Fitting a minibinder to the helical face of SdhE

A surface rich in arginine and lysine poses an awkward chemical problem. These side chains end in a positive charge but reach it through a greasy stalk, so a binder can pair with the tip, lie against the stalk or attempt both. The site here, on the FAD assembly factor SdhE from Pelagibacterium, mixed such residues with methionine, tyrosine and glutamine on a mostly helical face.

The target sequence was: MTDPQSIEMRRKRALYRAQHRGTQEMDILIGGFVADHLDTLDAEMLDRLEALMDHEETDLQAWLMGQSAIPDNTDRDLIDTIRNHKISQN

The starting design, a 92-residue minibinder, was: SNSSRDIRTYMIMADLLKGAVVYLKENYPKSAKKVEKELGDLIKKGELNDKELLKVYRTFKKILSPKMRKEMKDNEFDVFFDHLEKVEKRLQ

Here is the predicted structure of the unmutated complex.
Amino acid sequence: MTDPQSIEMRRKRALYRAQHRGTQEMDILIGGFVADHLDTLDAEMLDRLEALMDHEETDLQAWLMGQSAIPDNTDRDLIDTIRNHKISQN
Amino acid sequence: SNSSRDIRTYMIMADLLKGAVVYLKENYPKSAKKVEKELGDLIKKGELNDKELLKVYRTFKKILSPKMRKEMKDNEFDVFFDHLEKVEKRLQ
């Protein structure tokens, strides 16, 4: 499907964004999560992932690496899910 | 591997090109015809390498105004144009 608003194209764009973070560590962390869940990402999860990936990279990295507290106005549950996904892979 | 990610990116970009052409057919049909004429069979490919992507970007810049390209970026083609820009910088 070539519709830019289709769920399939949203998933592909999300995967691209997740895998092109600028550091290997972030590519693996967010990119790995998105790649492993790609075929199950629904519109709600894509909305959450897109908003998460819009944060400043150094903030997002600090939250995901446990280097600073996760703010209340941020998707803490998604950050925890991504972090726990990486831990479960080890 | 990096090679596996590169191939996937080439495939994603090919799909995004097809979507971009559909967008143009719906909103700017005269521009769509010019893009289709210039790019030909590239639009049908399942993946596009860096040289082919450079031709895609140059074609879009030639046929579409900066305002039209910004409109497309605001309508789900940000990844498409951002990657094309990266390819152009890399090959210059």

All structures were computed, and so was every verdict on whether binding rose, fell or stayed level; nothing was measured.

The first design changed the binder's lysine 18 to histidine and valine 79 to threonine. Lys18, in helix 1, only grazed the target's Thr2, while Val79, in helix 5, rested against the target's Arg13, Tyr16 and Arg17. Predicted binding dropped relative to the start, and no reliable pose emerged. Threonine puts a hydroxyl where valine has a methyl, which may have suited that snug spot poorly, but the two substitutions could not be judged separately.

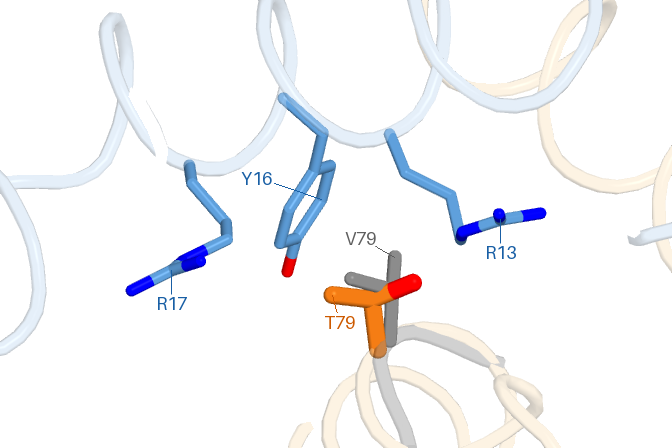
Valine 79 to threonine, overlaid on the earlier pose near Arg13, Tyr16 and Arg17, with the old side chain gray, the new one orange and target residues blue. Dashes in these pictures mark polar contacts in a single prediction; some don't hold up in repeat predictions, and the text doesn't count them.

The next design changed lysine 18 to asparagine and glutamate 76 to tyrosine. Glu76, in a binder loop, touched the target's Pro4 and formed a salt bridge with its Arg13. Against the starting design, this variant was predicted to bind tighter. Asn18 still only brushed Thr2, while Tyr76 lay against the target's Gln5 and Arg13. An aromatic ring can be a good partner for arginine, though the gain belonged to the pair, and both were carried forward in the running best.

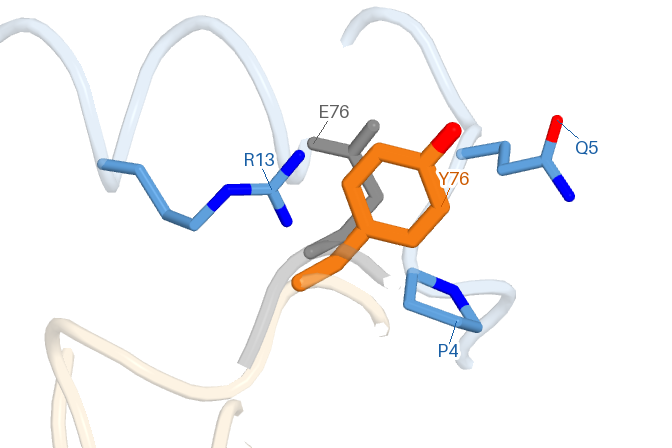
Glutamate 76 to tyrosine, beside the target's Pro4, Gln5 and Arg13.

Asparagine 18 to aspartate then put a negative charge at that glancing contact with the target's Thr2. The substitution was computed to be about neutral for binding, and Asn18 stayed. Asp18 had no lasting contact with the target, so the charge probably had little to act on.

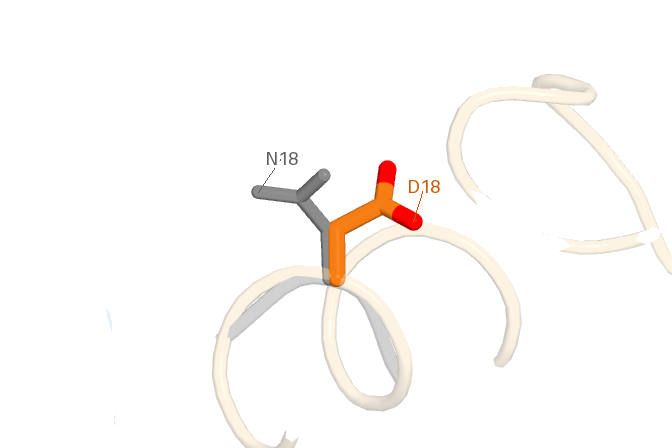
Asparagine 18 to aspartate, with the old binder overlaid on the new pose and no target residue near enough to draw.

Histidine 83 to phenylalanine altered a helix 5 residue that both leaned on the target's Tyr16 and hydrogen-bonded to it. The model suggested that this left affinity lower than before, with no dependable placement of the binder. Phenylalanine keeps a flat ring but has no nitrogens, so the missing hydrogen bond was a likely cause.

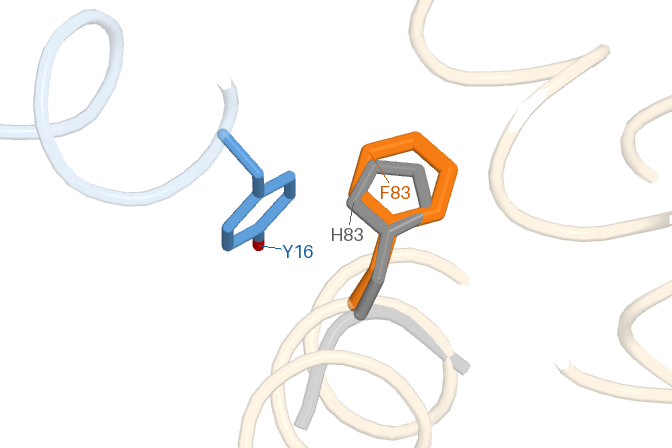
Histidine 83 to phenylalanine, next to the target's Tyr16.

Aspartate 15 to glutamine came next, in helix 1, where Asp15 touched the target's Met9 and Lys12 and made a salt bridge to the lysine. Binding rose, according to the model, and Gln15 joined the running best. The glutamine lay against Lys12 without a salt bridge, and the pose shifted. The binder's Arg8 took over from its Arg5 against the target's Gln19, with Arg5 losing a hydrogen bond to that backbone, and the binder's Thr9 left the target's Tyr16 to touch and hydrogen-bond with His20. The benefit may have come from this reseating, or from glutamine's greater comfort in a helix.

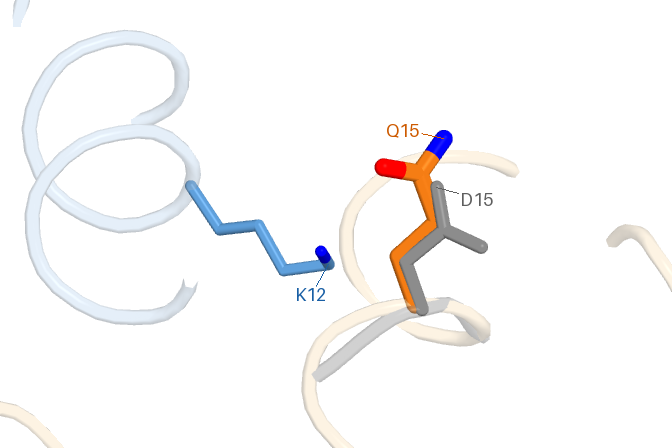
Aspartate 15 to glutamine near the target's Lys12, with the old binder overlaid on the new pose.

Glutamine 15 to methionine offered the target's Lys12 a greasier neighbor of similar length. Compared with the running best, the variant was expected to bind more weakly. Met15 still touched Lys12 and added a backbone hydrogen bond to it, while the binder's Ile12 moved from Lys12 to the target's Tyr16 and Gln19. Those contacts did not explain the decline, though a polar tip may sit better beside lysine.

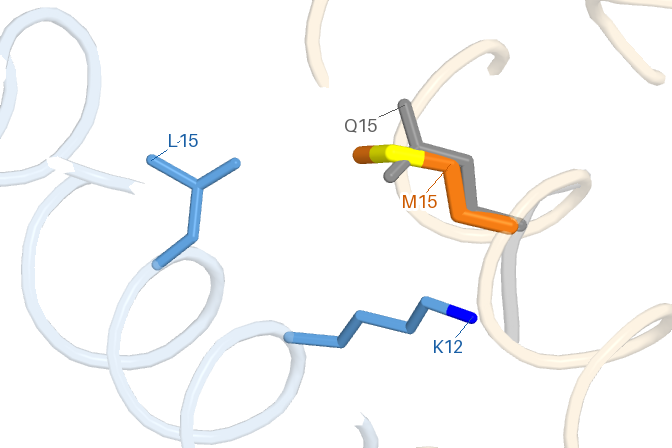
Glutamine 15 to methionine, with the target's Lys12 and Leu15.

Valine 79 to alanine shortened the side chain that now nestled against the target's Arg13 and Tyr16. This was predicted to be strongly unfavorable, and the complex had no trustworthy pose. Removing valine's methyl groups plausibly left a gap between the arginine and the ring.

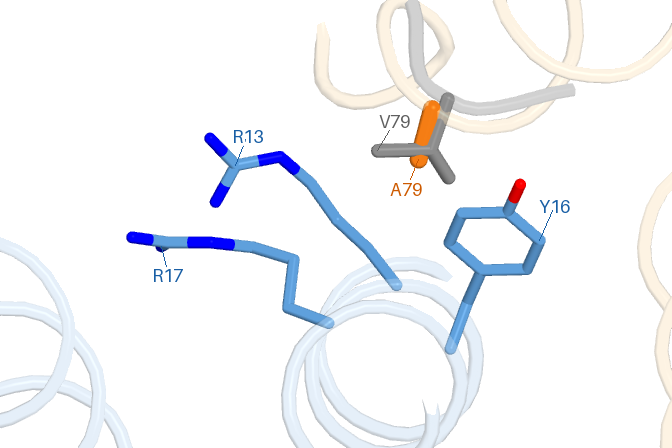
Valine 79 to alanine, with the target's Arg13, Tyr16 and Arg17.

Valine 79 to phenylalanine put a large ring at the same contact with Arg13 and Tyr16. The model left affinity far lower than before and could not place the binder with confidence. With a smaller and a larger residue both faring badly, the space seemed closely matched to valine.

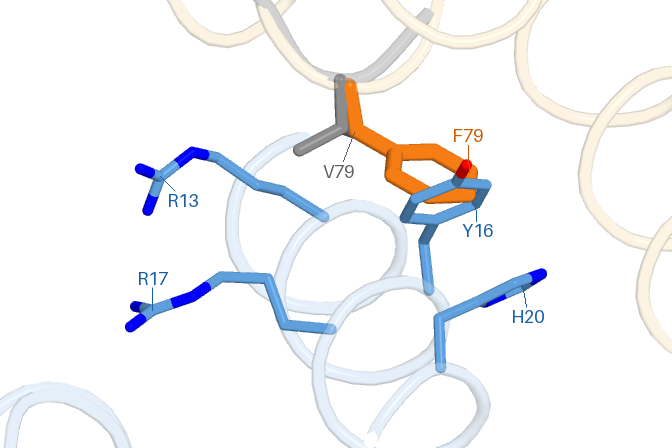
Valine 79 to phenylalanine, overlaid on the earlier pose by the target's Arg13, Tyr16, Arg17 and His20.

Arginine 8 to glutamine changed a helix 1 residue that lay against the target's Gln19. Computed binding fell. Gln8 made a hydrogen bond to Gln19 in place of the packing, and the binder's Ile12 gained contact with the target's Tyr16 as its Met13 lost it. An exposed hydrogen bond competes with water, so it may have been worth less than what arginine's long side chain provided.

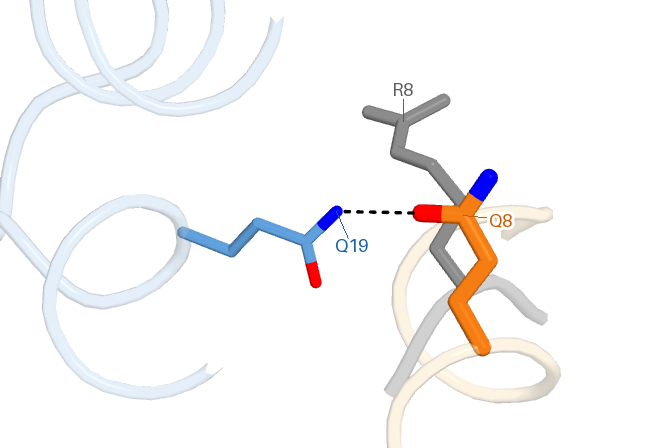
Arginine 8 to glutamine, beside the target's Gln19.

Another design combined tyrosine 23 to phenylalanine with aspartate 78 to leucine. Tyr23, in helix 1, had no persistent target contact, whereas Asp78, in helix 5, sat against the target's Arg13 and formed a salt bridge with it. Next to the running best, the variant was predicted to bind far more weakly, with no credible pose. Leucine cannot make that salt bridge, which was the obvious suspect, but the lost tyrosine hydroxyl could also have mattered.

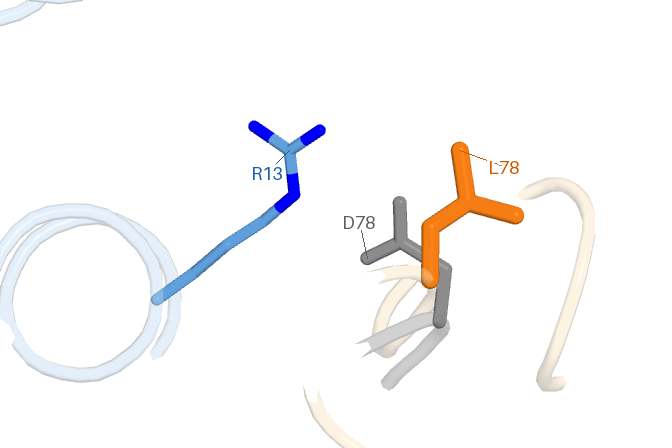
Aspartate 78 to leucine, overlaid on the earlier pose near the target's Arg13.

Isoleucine 12 to leucine moved the branch point of a helix 1 side chain that touched the target's Lys12 and Leu15. The substitution was favorable for modelled binding and was kept. Leu12 held those contacts and also reached the target's Tyr16, although the binder's Arg8 let go of Gln19 and its Met13 let go of Tyr16. Branching farther from the backbone probably fitted this greasy patch better, and leucine also tends to suit helices.

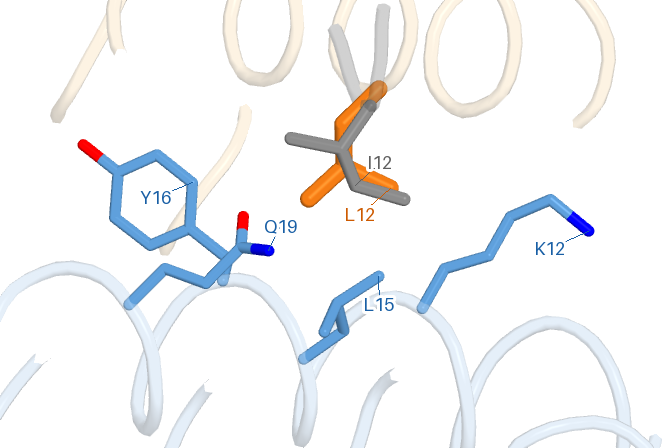
Isoleucine 12 to leucine, among the target's Lys12, Leu15, Tyr16 and Gln19.

Valine 79 to tyrosine returned to the contact with the target's Arg13 and Tyr16, this time with a hydroxyl-bearing ring. The model put affinity far below where it had been and found no convincing pose. As with phenylalanine, the ring was probably too bulky.

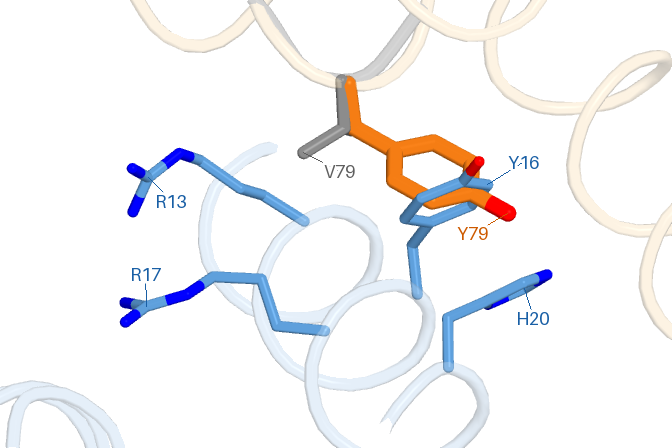
Valine 79 to tyrosine, overlaid on the earlier pose by the target's Arg13, Tyr16, Arg17 and His20.

Glutamine 15 to isoleucine placed a branched hydrocarbon where the glutamine met the target's Lys12. Predicted binding dropped sharply, and the pose became uncertain. Isoleucine lacks a polar tip, as methionine does, and is also stiff and wide near the backbone, which might account for its larger penalty.

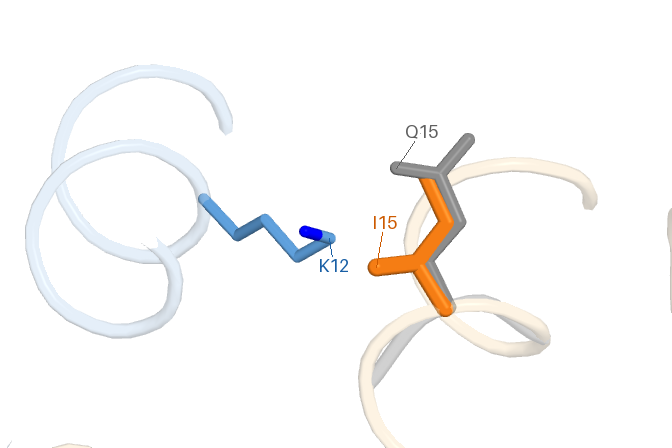
Glutamine 15 to isoleucine, overlaid on the earlier pose near the target's Lys12.

Tyrosine 76 to tryptophan was then paired with aspartate 78 to glutamate. The binder's Tyr76 lay against the target's Arg10 and Arg13, and Asp78 held its salt bridge to Arg13. This variant was computed to bind more weakly than the running best. Trp76 touched the target's Pro4 and Gln5 instead, Glu78 found no stable partner, and the pose shifted. The binder's Arg5 and Thr9 regained their early contacts with Gln19 and Tyr16, but its Leu12, Leu16 and Phe77 came away from the target's Leu15, Lys12 and Met9, respectively. Loosening the hold on Arg13 likely hurt, though neither substitution could be blamed alone.

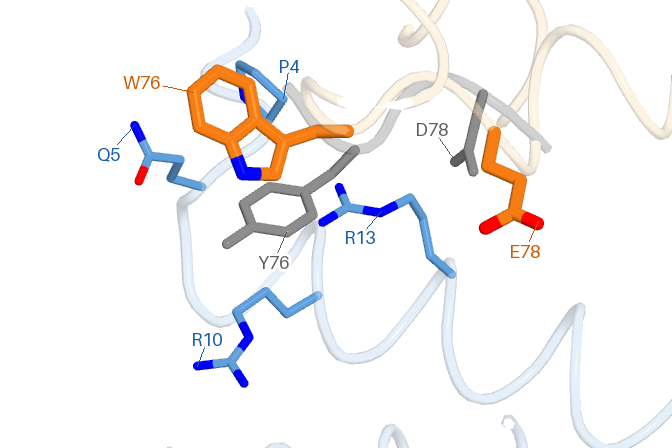
Tyrosine 76 to tryptophan and aspartate 78 to glutamate, with the target's Pro4, Gln5, Arg10 and Arg13.

Tyrosine 23 to methionine swapped a ring for a flexible chain at a binder position with no regular target contact. It was predicted to be highly unfavorable, leaving no reliable pose. The interface contacts offered no explanation; the tyrosine may have supported the binder's own fold.

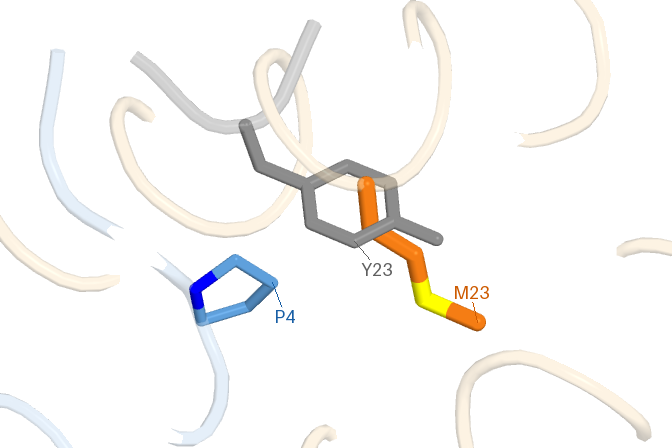
Tyrosine 23 to methionine, near the target's Pro4.

Asparagine 27 to proline altered another helix 1 residue that did not consistently touch the target. The model suggested a much lower affinity and gave no firm placement. Proline lacks the backbone hydrogen that a helix relies on, so it may have distorted the end of this one.

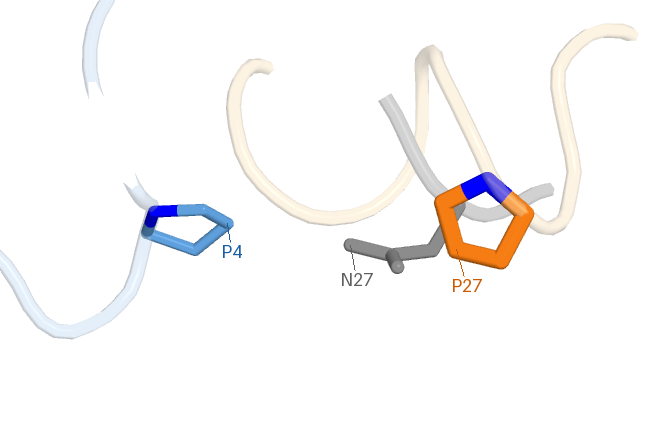
Asparagine 27 to proline, overlaid on the earlier pose near the target's Pro4.

Leucine 16 to phenylalanine enlarged a helix 1 residue that by now touched only the target's Lys12. Binding rose in the prediction, and Phe16 entered the running best. The ring spread across the target's Met9, Lys12 and Arg13, and the binder's Met13 recovered its contact with Tyr16. A broad, flat side chain apparently covered the methionine and the neighboring stalks better than leucine had.

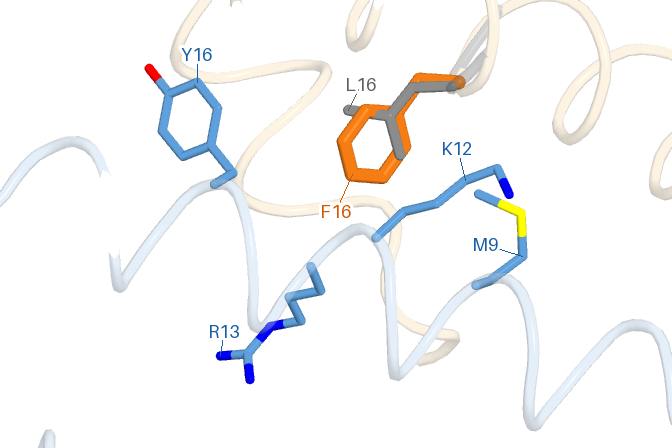
Leucine 16 to phenylalanine, with the target's Met9, Lys12, Arg13 and Tyr16.

Aspartate 78 to phenylalanine offered the target's Arg13 a ring in place of its salt-bridge partner. Set against the running best, the variant was predicted to bind far more weakly, and its pose could not be trusted. Along with the earlier paired substitutions, this suggested that the position needed both aspartate's charge and its short reach.

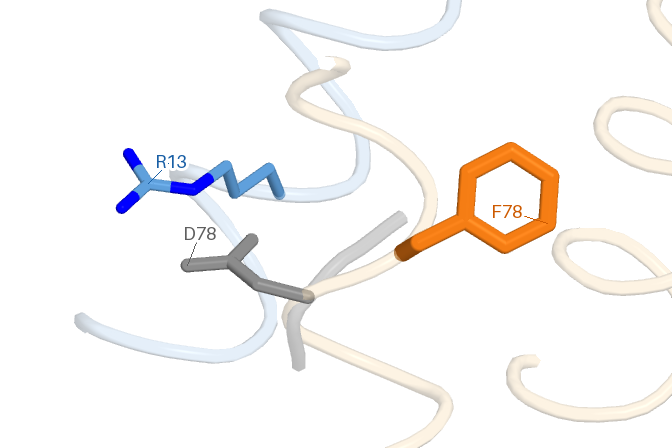
Aspartate 78 to phenylalanine, overlaid on the earlier pose near the target's Arg13.

The best design overall carried isoleucine 12 to leucine, aspartate 15 to glutamine, leucine 16 to phenylalanine, lysine 18 to asparagine and glutamate 76 to tyrosine. It was predicted to bind far better than the start, with a confidently modelled interface.

Its sequence was: SNSSRDIRTYMLMAQFLNGAVVYLKENYPKSAKKVEKELGDLIKKGELNDKELLKVYRTFKKILSPKMRKEMKDNYFDVFFDHLEKVEKRLQ

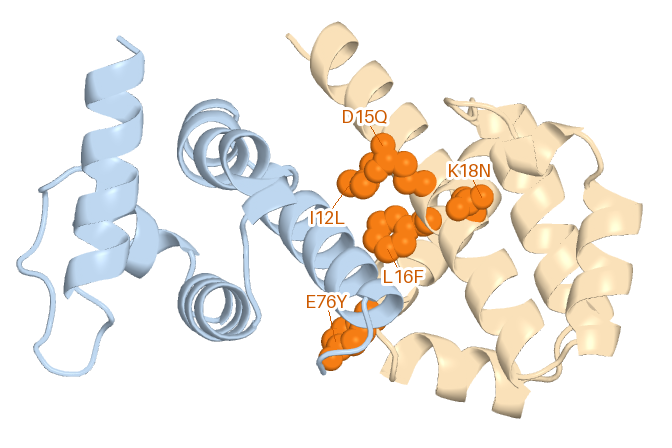
The whole final complex, with the target pale blue, the binder pale orange and the side chains that differ from the start as orange spheres.

On this target, the predictions favored covering the stretch from Met9 to Tyr16 with well-fitted nonpolar side chains. On binder helix 1, that meant leucine at 12 against the target's Lys12, Leu15 and Tyr16, phenylalanine at 16 across Met9, Lys12 and Arg13, and a neutral, polar glutamine at 15 beside Lys12. The target's Arg13 was also flanked by the binder's Tyr76 ring, its short, acidic Asp78 and its compact Val79, while the target's Tyr16 took a hydrogen bond from the binder's His83. At the edge, the binder's Arg5 paired with the target's Asp27 and its Thr9 with His20, though neither was varied.

The predictions argued against resizing Val79, putting nonpolar residues at binder positions 15, 78 or 83, and trading Arg8 for glutamine. They also favored leaving the binder's Tyr23 alone and keeping proline out of position 27, even though neither position held on to the target.